# Side-chain variants of a minibinder against RecX

## The starting design

The starting design is a helical minibinder of 91 residues that lays its fourth helix and its C-terminal end across a largely helical surface of the target, the regulatory protein RecX from Pseudomonadota. Every structure and effect described here comes from computational prediction of the interface, not from measurement.

Target sequence: MKKATNKPTTSLRERALAYLARREYSYQELLHKLSPHAGEEDNLPALLEDFKKRGWLSDTRYTEQIVHARKGRYGSLRVAHELRQHGISDELIGKAVAEMAPNELEAATAVYRKKFPQPPQSREEWAKQARFLQGRGFGFEVIRQVLRGSPEDIE

Starting binder sequence: MSEEMRRFEREMEEAAEAVARARTAEERREAFRRAIEAARKYLPLLPPEDARKLSSLLGELIKAAGDPEEGERGSRLVRRILLFALSRAEQ

Computed backbone of the complex, before any changes:
């Protein structure tokens, strides 16, 4: 009896290369994208570790790309959350937050001025504007500086 | 897979190694030039969709290679062209 020879489908290696040729991925994101295509004979972690060793897959470069893309529009708290959701280590997240910190006030000020034509005129406006900046991921100390104090200083 | 795509891959690997070895901006520019030359040489041999993708990366690399402040971007672009070449060689 002759054994049937399965023709190859697109390999995991081929799929991984095609993804990475388009953009940077985190290890976890690429793992999740490839997992549905992995058969019993495949060793997806070994493939991705090899790609890391070759420098083709890099959580560091992915992190740098995200920071660059979000800088000036979002605060570090939101960026940290996004990075964590994509499996980036606490060490790399800490570095990303530290890198963003010197420009965070300037970013929050620019975002604020685009959204609100004038400073808050009441405690209700202060709270609304603070919630907007918080939603963009800016920390409380940065928000206080942008809004020039606390809600008690209005009225 | 064609012999031309294997040559493209090899030339891109050599360019990427030259980028990794570069210790001066001049060495890095020469490595970028090698990558540009390889991409230009093999661009006419690609199907139209692939040619558009490579042409876009090539244009970005030419811009980065012309600016000494863009060395890191140039290095990333050489890596992306290498990964593109590798993905075509796997087909």
């Amino acid at each position: 009896m002759k054994k049937a020879t399965n023709k190859p489908t697109t390999s995991l290696r081929e799929r991984a290369l095609a993804y990475l040729a388009r953009r940077e991925y985190s290890y976890q994101e690429l793992l999740h994208k490839l997992s549905p295509h992995a058969g019993e004979e495949d060793n997806l972690p070994a493939l991705l570790e090899d790609f890391k060793k070759r420098g083709w897959l890099s959580d560091t470069r992915y992190t740098e790309q995200i920071v660059h893309a979000r800088k000036g529009r979002y605060g570090s708290l939101r960026v940290a959350h996004e990075l964590r959701q994509h499996g980036i280590s606490d060490e790399l997240i800490g570095k990303a937050v530290a890198e963003m910190a010197p420009n965070e006030l300037e970013a929050a000020t620019a975002v604020y001025r685009k959204k609100f034509p004038q400073p808050p005129q009441s405690r209700e406006e202060w709270a609304k504007q603070a919630r907007f900046l918080q939603g963009r991921g800016f920390g409380f100390e940065v928000i206080r500086q942008v809004l020039r104090g606390s809600p008690e200083d209005i009225e | 897979m064609s012999e031309e795509m294997r040559r493209f891959e090899r030339e891109m690997e050599e360019a990427a190694e030259a980028v990794a070895r570069a210790r001066t901006a001049e060495e890095r520019r020469e490595a970028f030039r090698r990558a540009i030359e390889a991409a230009r040489k093999y661009l006419p041999l690609l199907p139209p969709e692939d040619a558009r993708k490579l042409s876009s990366l090539l244009g970005e690399l030419i811009k980065a290679a012309g600016d000494p402040e863009e060395g890191e971007r140039g290095s990333r672009l050489v890596r992306r062209i290498l990964l593109f070449a590798l993905s075509r060689a796997e087909q």

In the middle of the interface, binder residues Leu83, Leu86 and Ser87 cover a nonpolar patch formed by target Leu17, Leu20, Ala21 and Trp56. On one side, binder Arg79 pairs with target Glu24, and binder Arg80 reaches the target's backbone. On the other, binder Glu90 and Gln91 meet the charged surface of target Arg13 and Glu14. Each step makes one mutation in the parent, the best binder up to that point, and is judged against it.

## L83R

Binder Leu83, which rests against target Leu20, Ala21 and Trp56, becomes arginine. The L83R mutant is predicted to bind the target less avidly than the parent. It cannot be placed on RecX with confidence, so its contacts are unknown. The likely difficulty is that a charged guanidinium group would have to shed water to enter a nonpolar patch that offers little in return. Leucine stays.

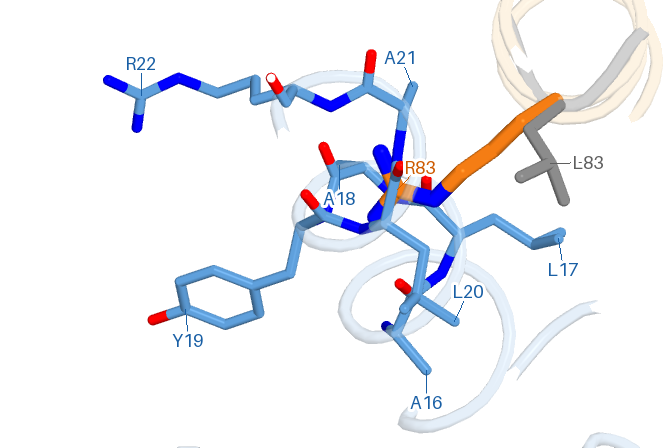
L83R laid onto the parent's pose near target Leu17, Leu20 and Ala21, with the old side chain in gray, the new one in orange and target residues in blue. In every panel, a dashed line is a polar contact in that particular model; only those that persist from model to model count as bonds in the text.

## R80I

Binder Arg80 donates hydrogen bonds to the backbone of target Ala21 and Arg22, and this step replaces it with isoleucine. In the model, the R80I form grips the target less tightly, and no dependable pose emerges. Isoleucine is short and branched and has no side-chain donor, so loss of the backbone bonds is a plausible cause. The parent is unchanged.

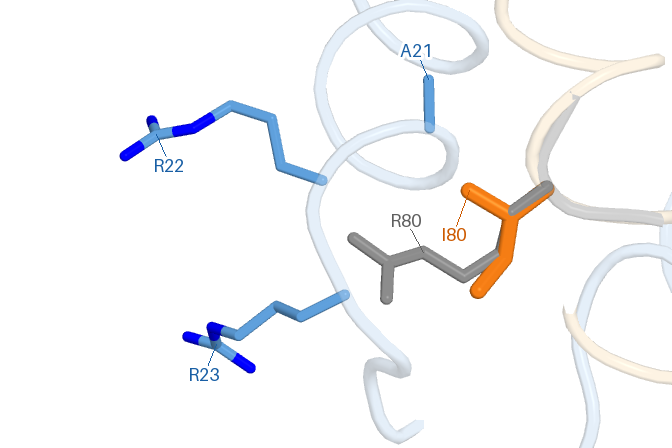
R80I laid onto the parent's pose beside target Ala21, Arg22 and Arg23.

## Q91F

The binder's terminal residue, Gln91, lies against target Glu14 just beyond the fourth helix. If Q91F is made, binding is likely to be comparable. The phenylalanine gives up the contact with Glu14 and only grazes target Lys3, which suggests that the glutamine contributes little and the aromatic ring finds nothing better. The mutation is not kept.

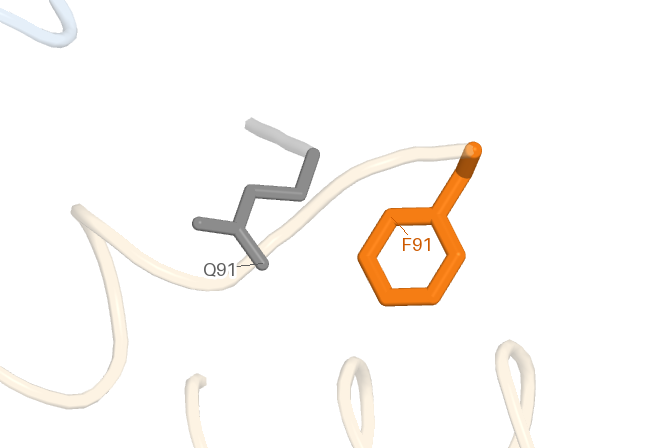
Q91F with the parent laid onto the variant's pose and no target residue near enough to draw.

## R80Y

Tyrosine now replaces binder Arg80, the hydrogen-bond partner of the backbone at target Ala21 and Arg22. The predicted grip of the R80Y variant loosens, and its position on the target is uncertain. Tyrosine can donate a hydrogen bond, but a neutral hydroxyl on a rigid ring probably cannot reproduce the geometry of a guanidinium group on a flexible chain. Arginine is retained.

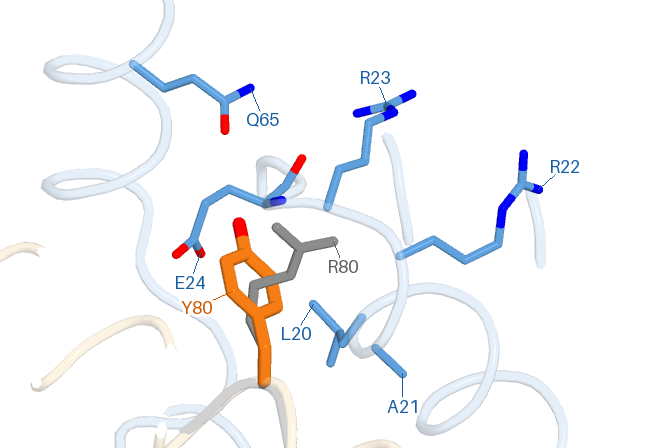
R80Y laid onto the parent's pose, with target Leu20 through Glu24 and Gln65.

## Q91R

Binder Gln91, a neutral residue touching the acidic target Glu14, becomes arginine. Per the model, binding after Q91R moves upward relative to the parent. Arg91 still lies along Glu14 and now also forms a salt bridge with it. The gain probably comes from adding a complementary charge while preserving the packing. Q91R is carried forward.

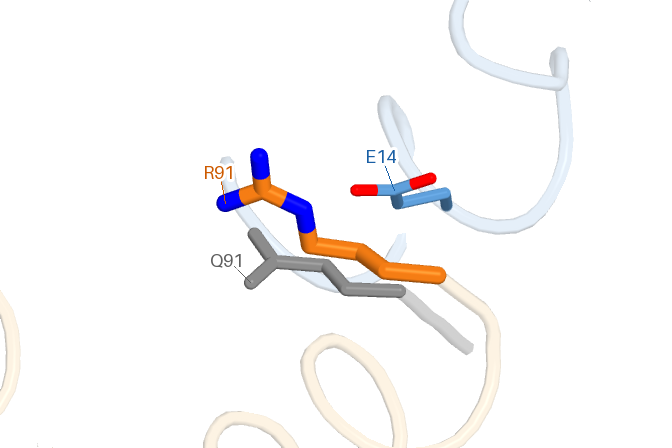
Q91R next to target Glu14.

## E9A

Binder Glu9, in the first helix, has no persistent contact with the target and is changed to alanine. The E9A mutant is expected to bind far more avidly than the parent. Ala9 makes no lasting contact either, so the contacts do not explain the result. Alanine favors helices and the mutation removes a negative charge, so an effect on the binder's fold or overall electrostatics is possible, though conjectural. E9A joins Q91R in the parent.

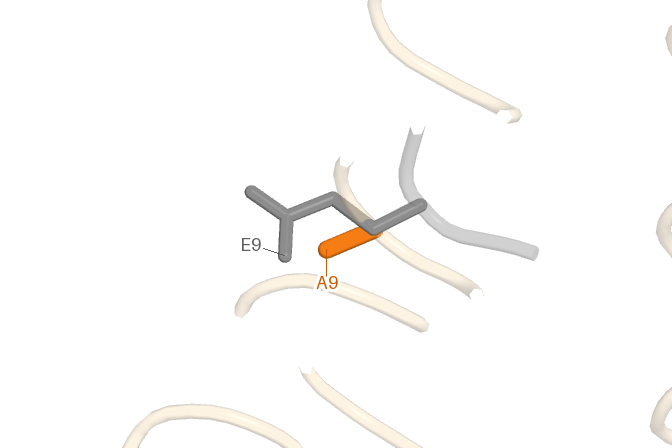
E9A on the binder, with no target residue close enough to be shown.

## E90D

Binder Glu90 sits against target Arg13 and Glu14 and forms a salt bridge with Arg13. Aspartate keeps its charge on a side chain shorter by one methylene. The E90D form is predicted to grip the target less tightly. Asp90 retains the salt bridge but loses the packing against both residues, which implies that length matters here as well as charge. Glutamate remains.

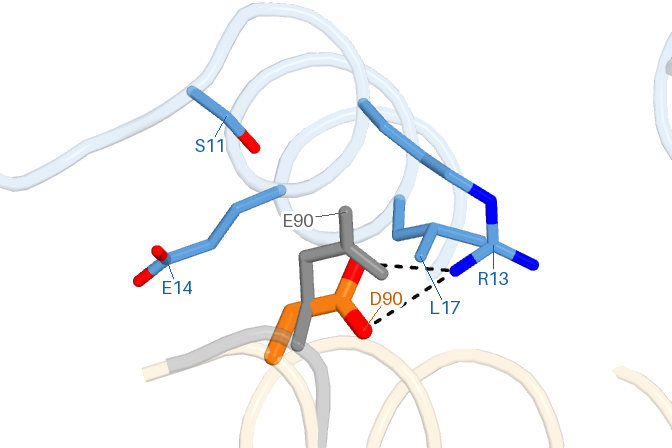
E90D among target Ser11, Arg13, Glu14 and Leu17.

## R91H

Binder Arg91, which leans on target Glu14 and pairs with its charge, is exchanged for histidine. With R91H, binding is likely to be about the same. His91 stays against Glu14 and makes a hydrogen bond in place of the salt bridge. A full positive charge may therefore be unnecessary, provided the side chain makes a direct polar interaction with this carboxylate. The parent keeps Arg91.

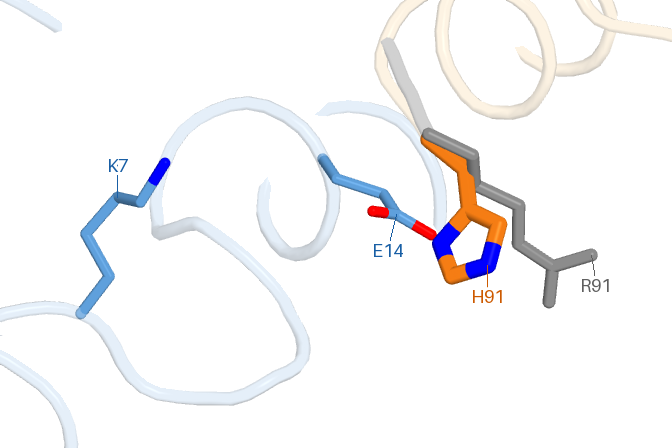
R91H with target Lys7 and Glu14.

## E90Y

This step puts tyrosine in place of binder Glu90, which touches target Glu14 and is the salt-bridge partner of target Arg13. The modelled grip of the E90Y variant loosens greatly. Tyr90 merely brushes Arg13, and both the salt bridge and the close packing are gone. Taken with E90D, this suggests that the position needs an acid of sufficient reach, for which bulk is no substitute. The mutation is dropped.

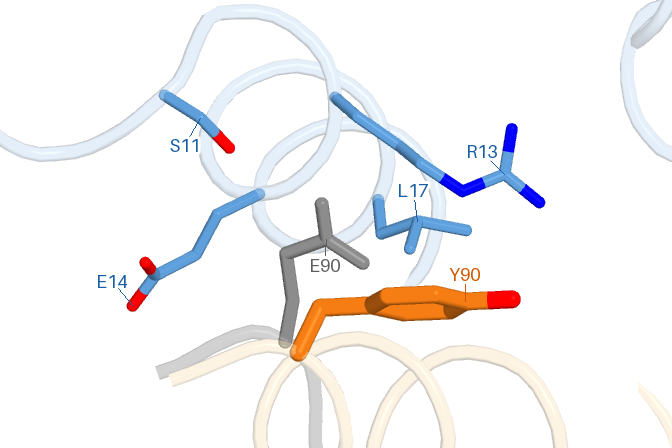
E90Y among target Ser11, Arg13, Glu14 and Leu17.

## L86V

Binder Leu86, nestled against target Leu17 and Trp56, is shortened to valine. Computed binding after L86V falls far below that of the parent, and the variant has no reliable pose. Valine is also hydrophobic, but it reaches less far and its β-branched shape is less suited to a helix. Either property could undermine the fit against the nonpolar patch. Leucine is kept.

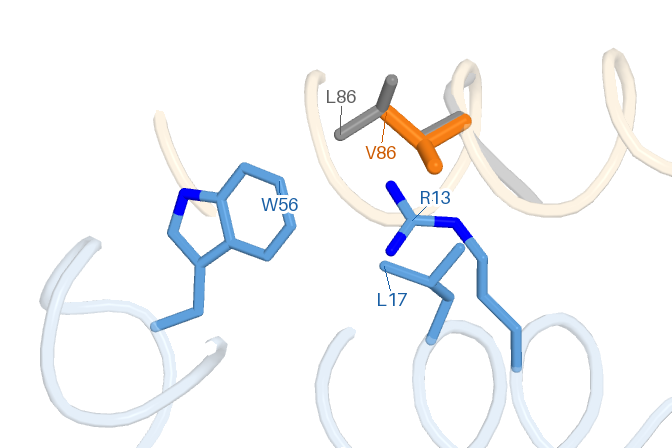
L86V laid onto the parent's pose near target Arg13, Leu17 and Trp56.

## K53F

Binder Lys53, in the third helix, holds its positive charge near that of target Arg22, and here it becomes phenylalanine. According to the prediction, the K53F mutant should bind far more avidly than the parent. Phe53 settles against target Ala21 and Arg22, giving the third helix a packing contact. The mutation plausibly both relieves charge repulsion and buries nonpolar surface, although this variant cannot separate the two effects. K53F is carried forward with E9A and Q91R.

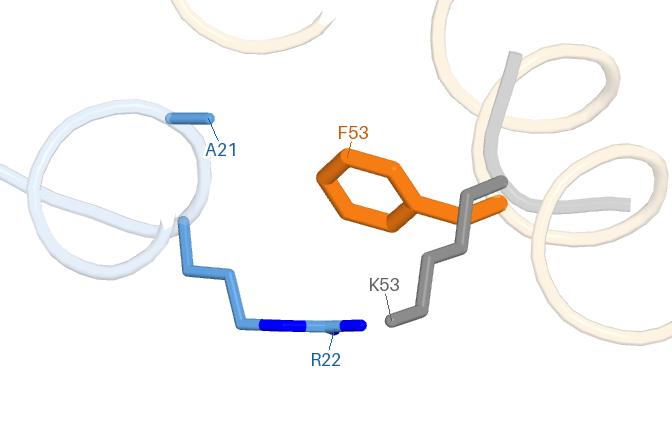
K53F beside target Ala21 and Arg22.

## R80L

In this parent, binder Arg80 still bonds to the backbone of target Ala21 and Arg22, and the step substitutes leucine. The R80L form is computed to grip the target much less tightly. The binder adopts a different pose, in which Leu80 rests on Ala21 without the hydrogen bonds. Nonpolar contact seems a poor replacement for these directional bonds, which may help to set the binder's orientation. The parent stands.

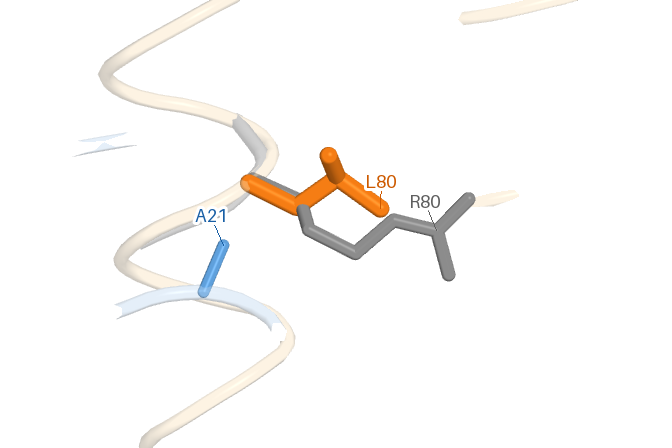
R80L near target Ala21, with the parent laid onto the variant's pose.

## R80M

Methionine, long and unbranched, takes the place of binder Arg80 opposite the backbone of target Ala21 and Arg22. If R80M is made, binding is likely to be much poorer. No trustworthy placement is obtained. Methionine offers much of arginine's flexibility without its charge or donors, so the missing guanidinium group is the simplest explanation for this result and for those with isoleucine, tyrosine and leucine. Arg80 stays.

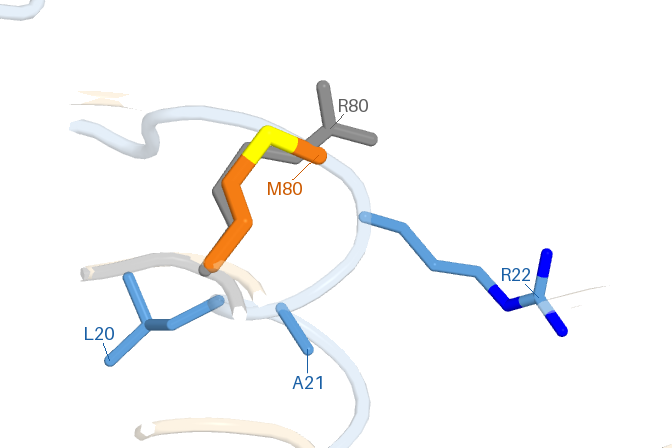
R80M laid onto the parent's pose beside target Leu20, Ala21 and Arg22.

## R34A

Binder Arg34, in the second helix, makes no sustained contact with RecX and is trimmed to alanine. The predicted grip of the R34A variant neither tightens nor loosens appreciably. Ala34 likewise stays out of the interface, consistent with a position that matters little to binding. The benefit of E9A thus does not extend to every alanine placed outside the contact surface. The mutation is not adopted.

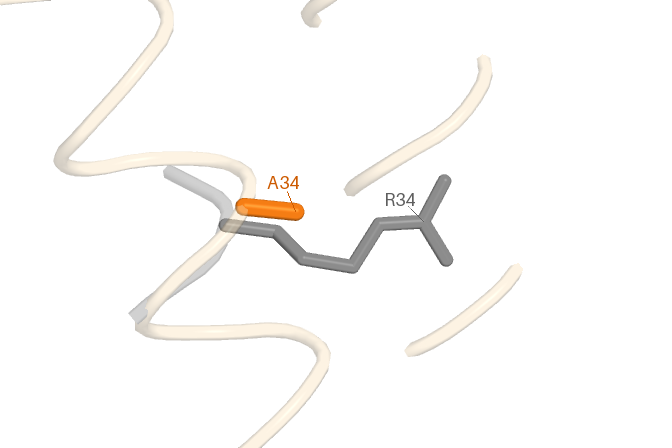
R34A on the binder, with no target residue within drawing range.

## R88P

Binder Arg88, in the fourth helix, has only glancing contact with target Ala18 and is replaced by proline. Per the model, binding after R88P moves sharply downward. Pro88 has no stable target contact, and the binder sits differently. So slight a lost contact is unlikely to account for the drop. More probably proline, which lacks a backbone amide hydrogen, distorts the helix that carries most of the interface. Arginine is retained.

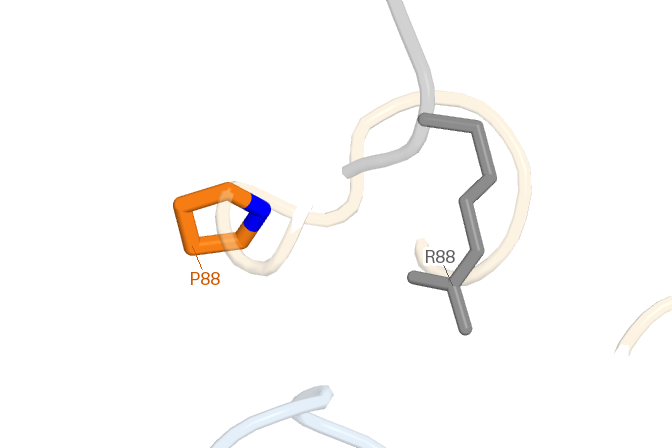
R88P with the parent laid onto the variant's pose and no target residue near enough to draw.

## R79H

Binder Arg79 forms a salt bridge with target Glu24 and lies against target Arg61 despite their like charges. With histidine in its place, the R79H mutant is expected to bind less avidly than the parent. His79 maintains no contact with the target. The shorter, mostly neutral side chain should ease any repulsion from Arg61, but the lost salt bridge and packing apparently count for more. The parent keeps Arg79.

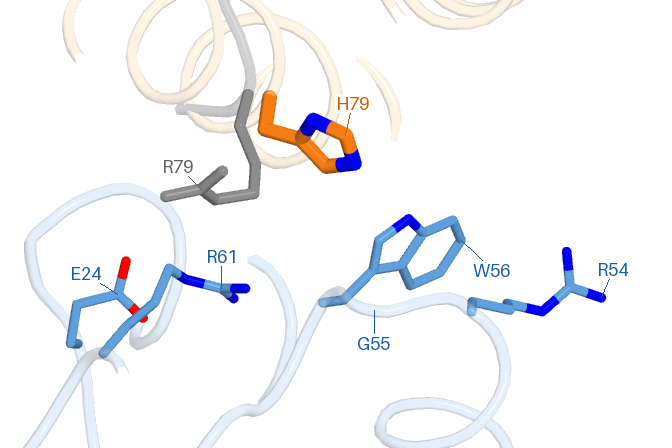
R79H with target Glu24, Trp56 and Arg61 among the surrounding residues.

## E9A, K53F and Q91R together

The best design in the series carries E9A, K53F and Q91R. It is predicted to bind far better than the starting design, and its interface is modelled with confidence.

Final binder sequence: MSEEMRRFAREMEEAAEAVARARTAEERREAFRRAIEAARKYLPLLPPEDARFLSSLLGELIKAAGDPEEGERGSRLVRRILLFALSRAER

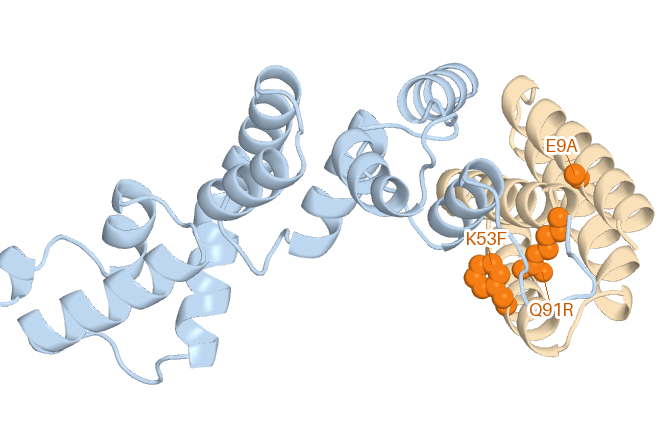
The whole final complex, with RecX in pale blue, the binder in pale orange and binder Ala9, Phe53 and Arg91 as orange spheres.

## What RecX asks of a binder

The predictions favor an unbroken helix with a hydrophobic center. Binder Leu83 and Leu86 cover target Leu17, Leu20, Ala21 and Trp56, while the small Ser87, untested here, fits against target Leu17 and Ala18. On the binder's third helix, phenylalanine at position 53 extends the packing onto target Ala21 and Arg22 and is strongly preferred to lysine.

Around this center, the predictions favor polar side chains that reach specific partners. These are arginine at binder position 79 for target Glu24, arginine at 80 for the backbone of target Ala21 and Arg22, glutamate at 90 for target Arg13, and arginine or histidine at 91 for target Glu14. Alanine is also preferred to glutamate at binder position 9, for reasons the contacts do not reveal.

The changes to avoid in the binder, by the same predictions, are a charge in the nonpolar patch at position 83, shorter side chains at 79, 86 or 90, uncharged replacements at 80 or 90, and proline within the binding helix.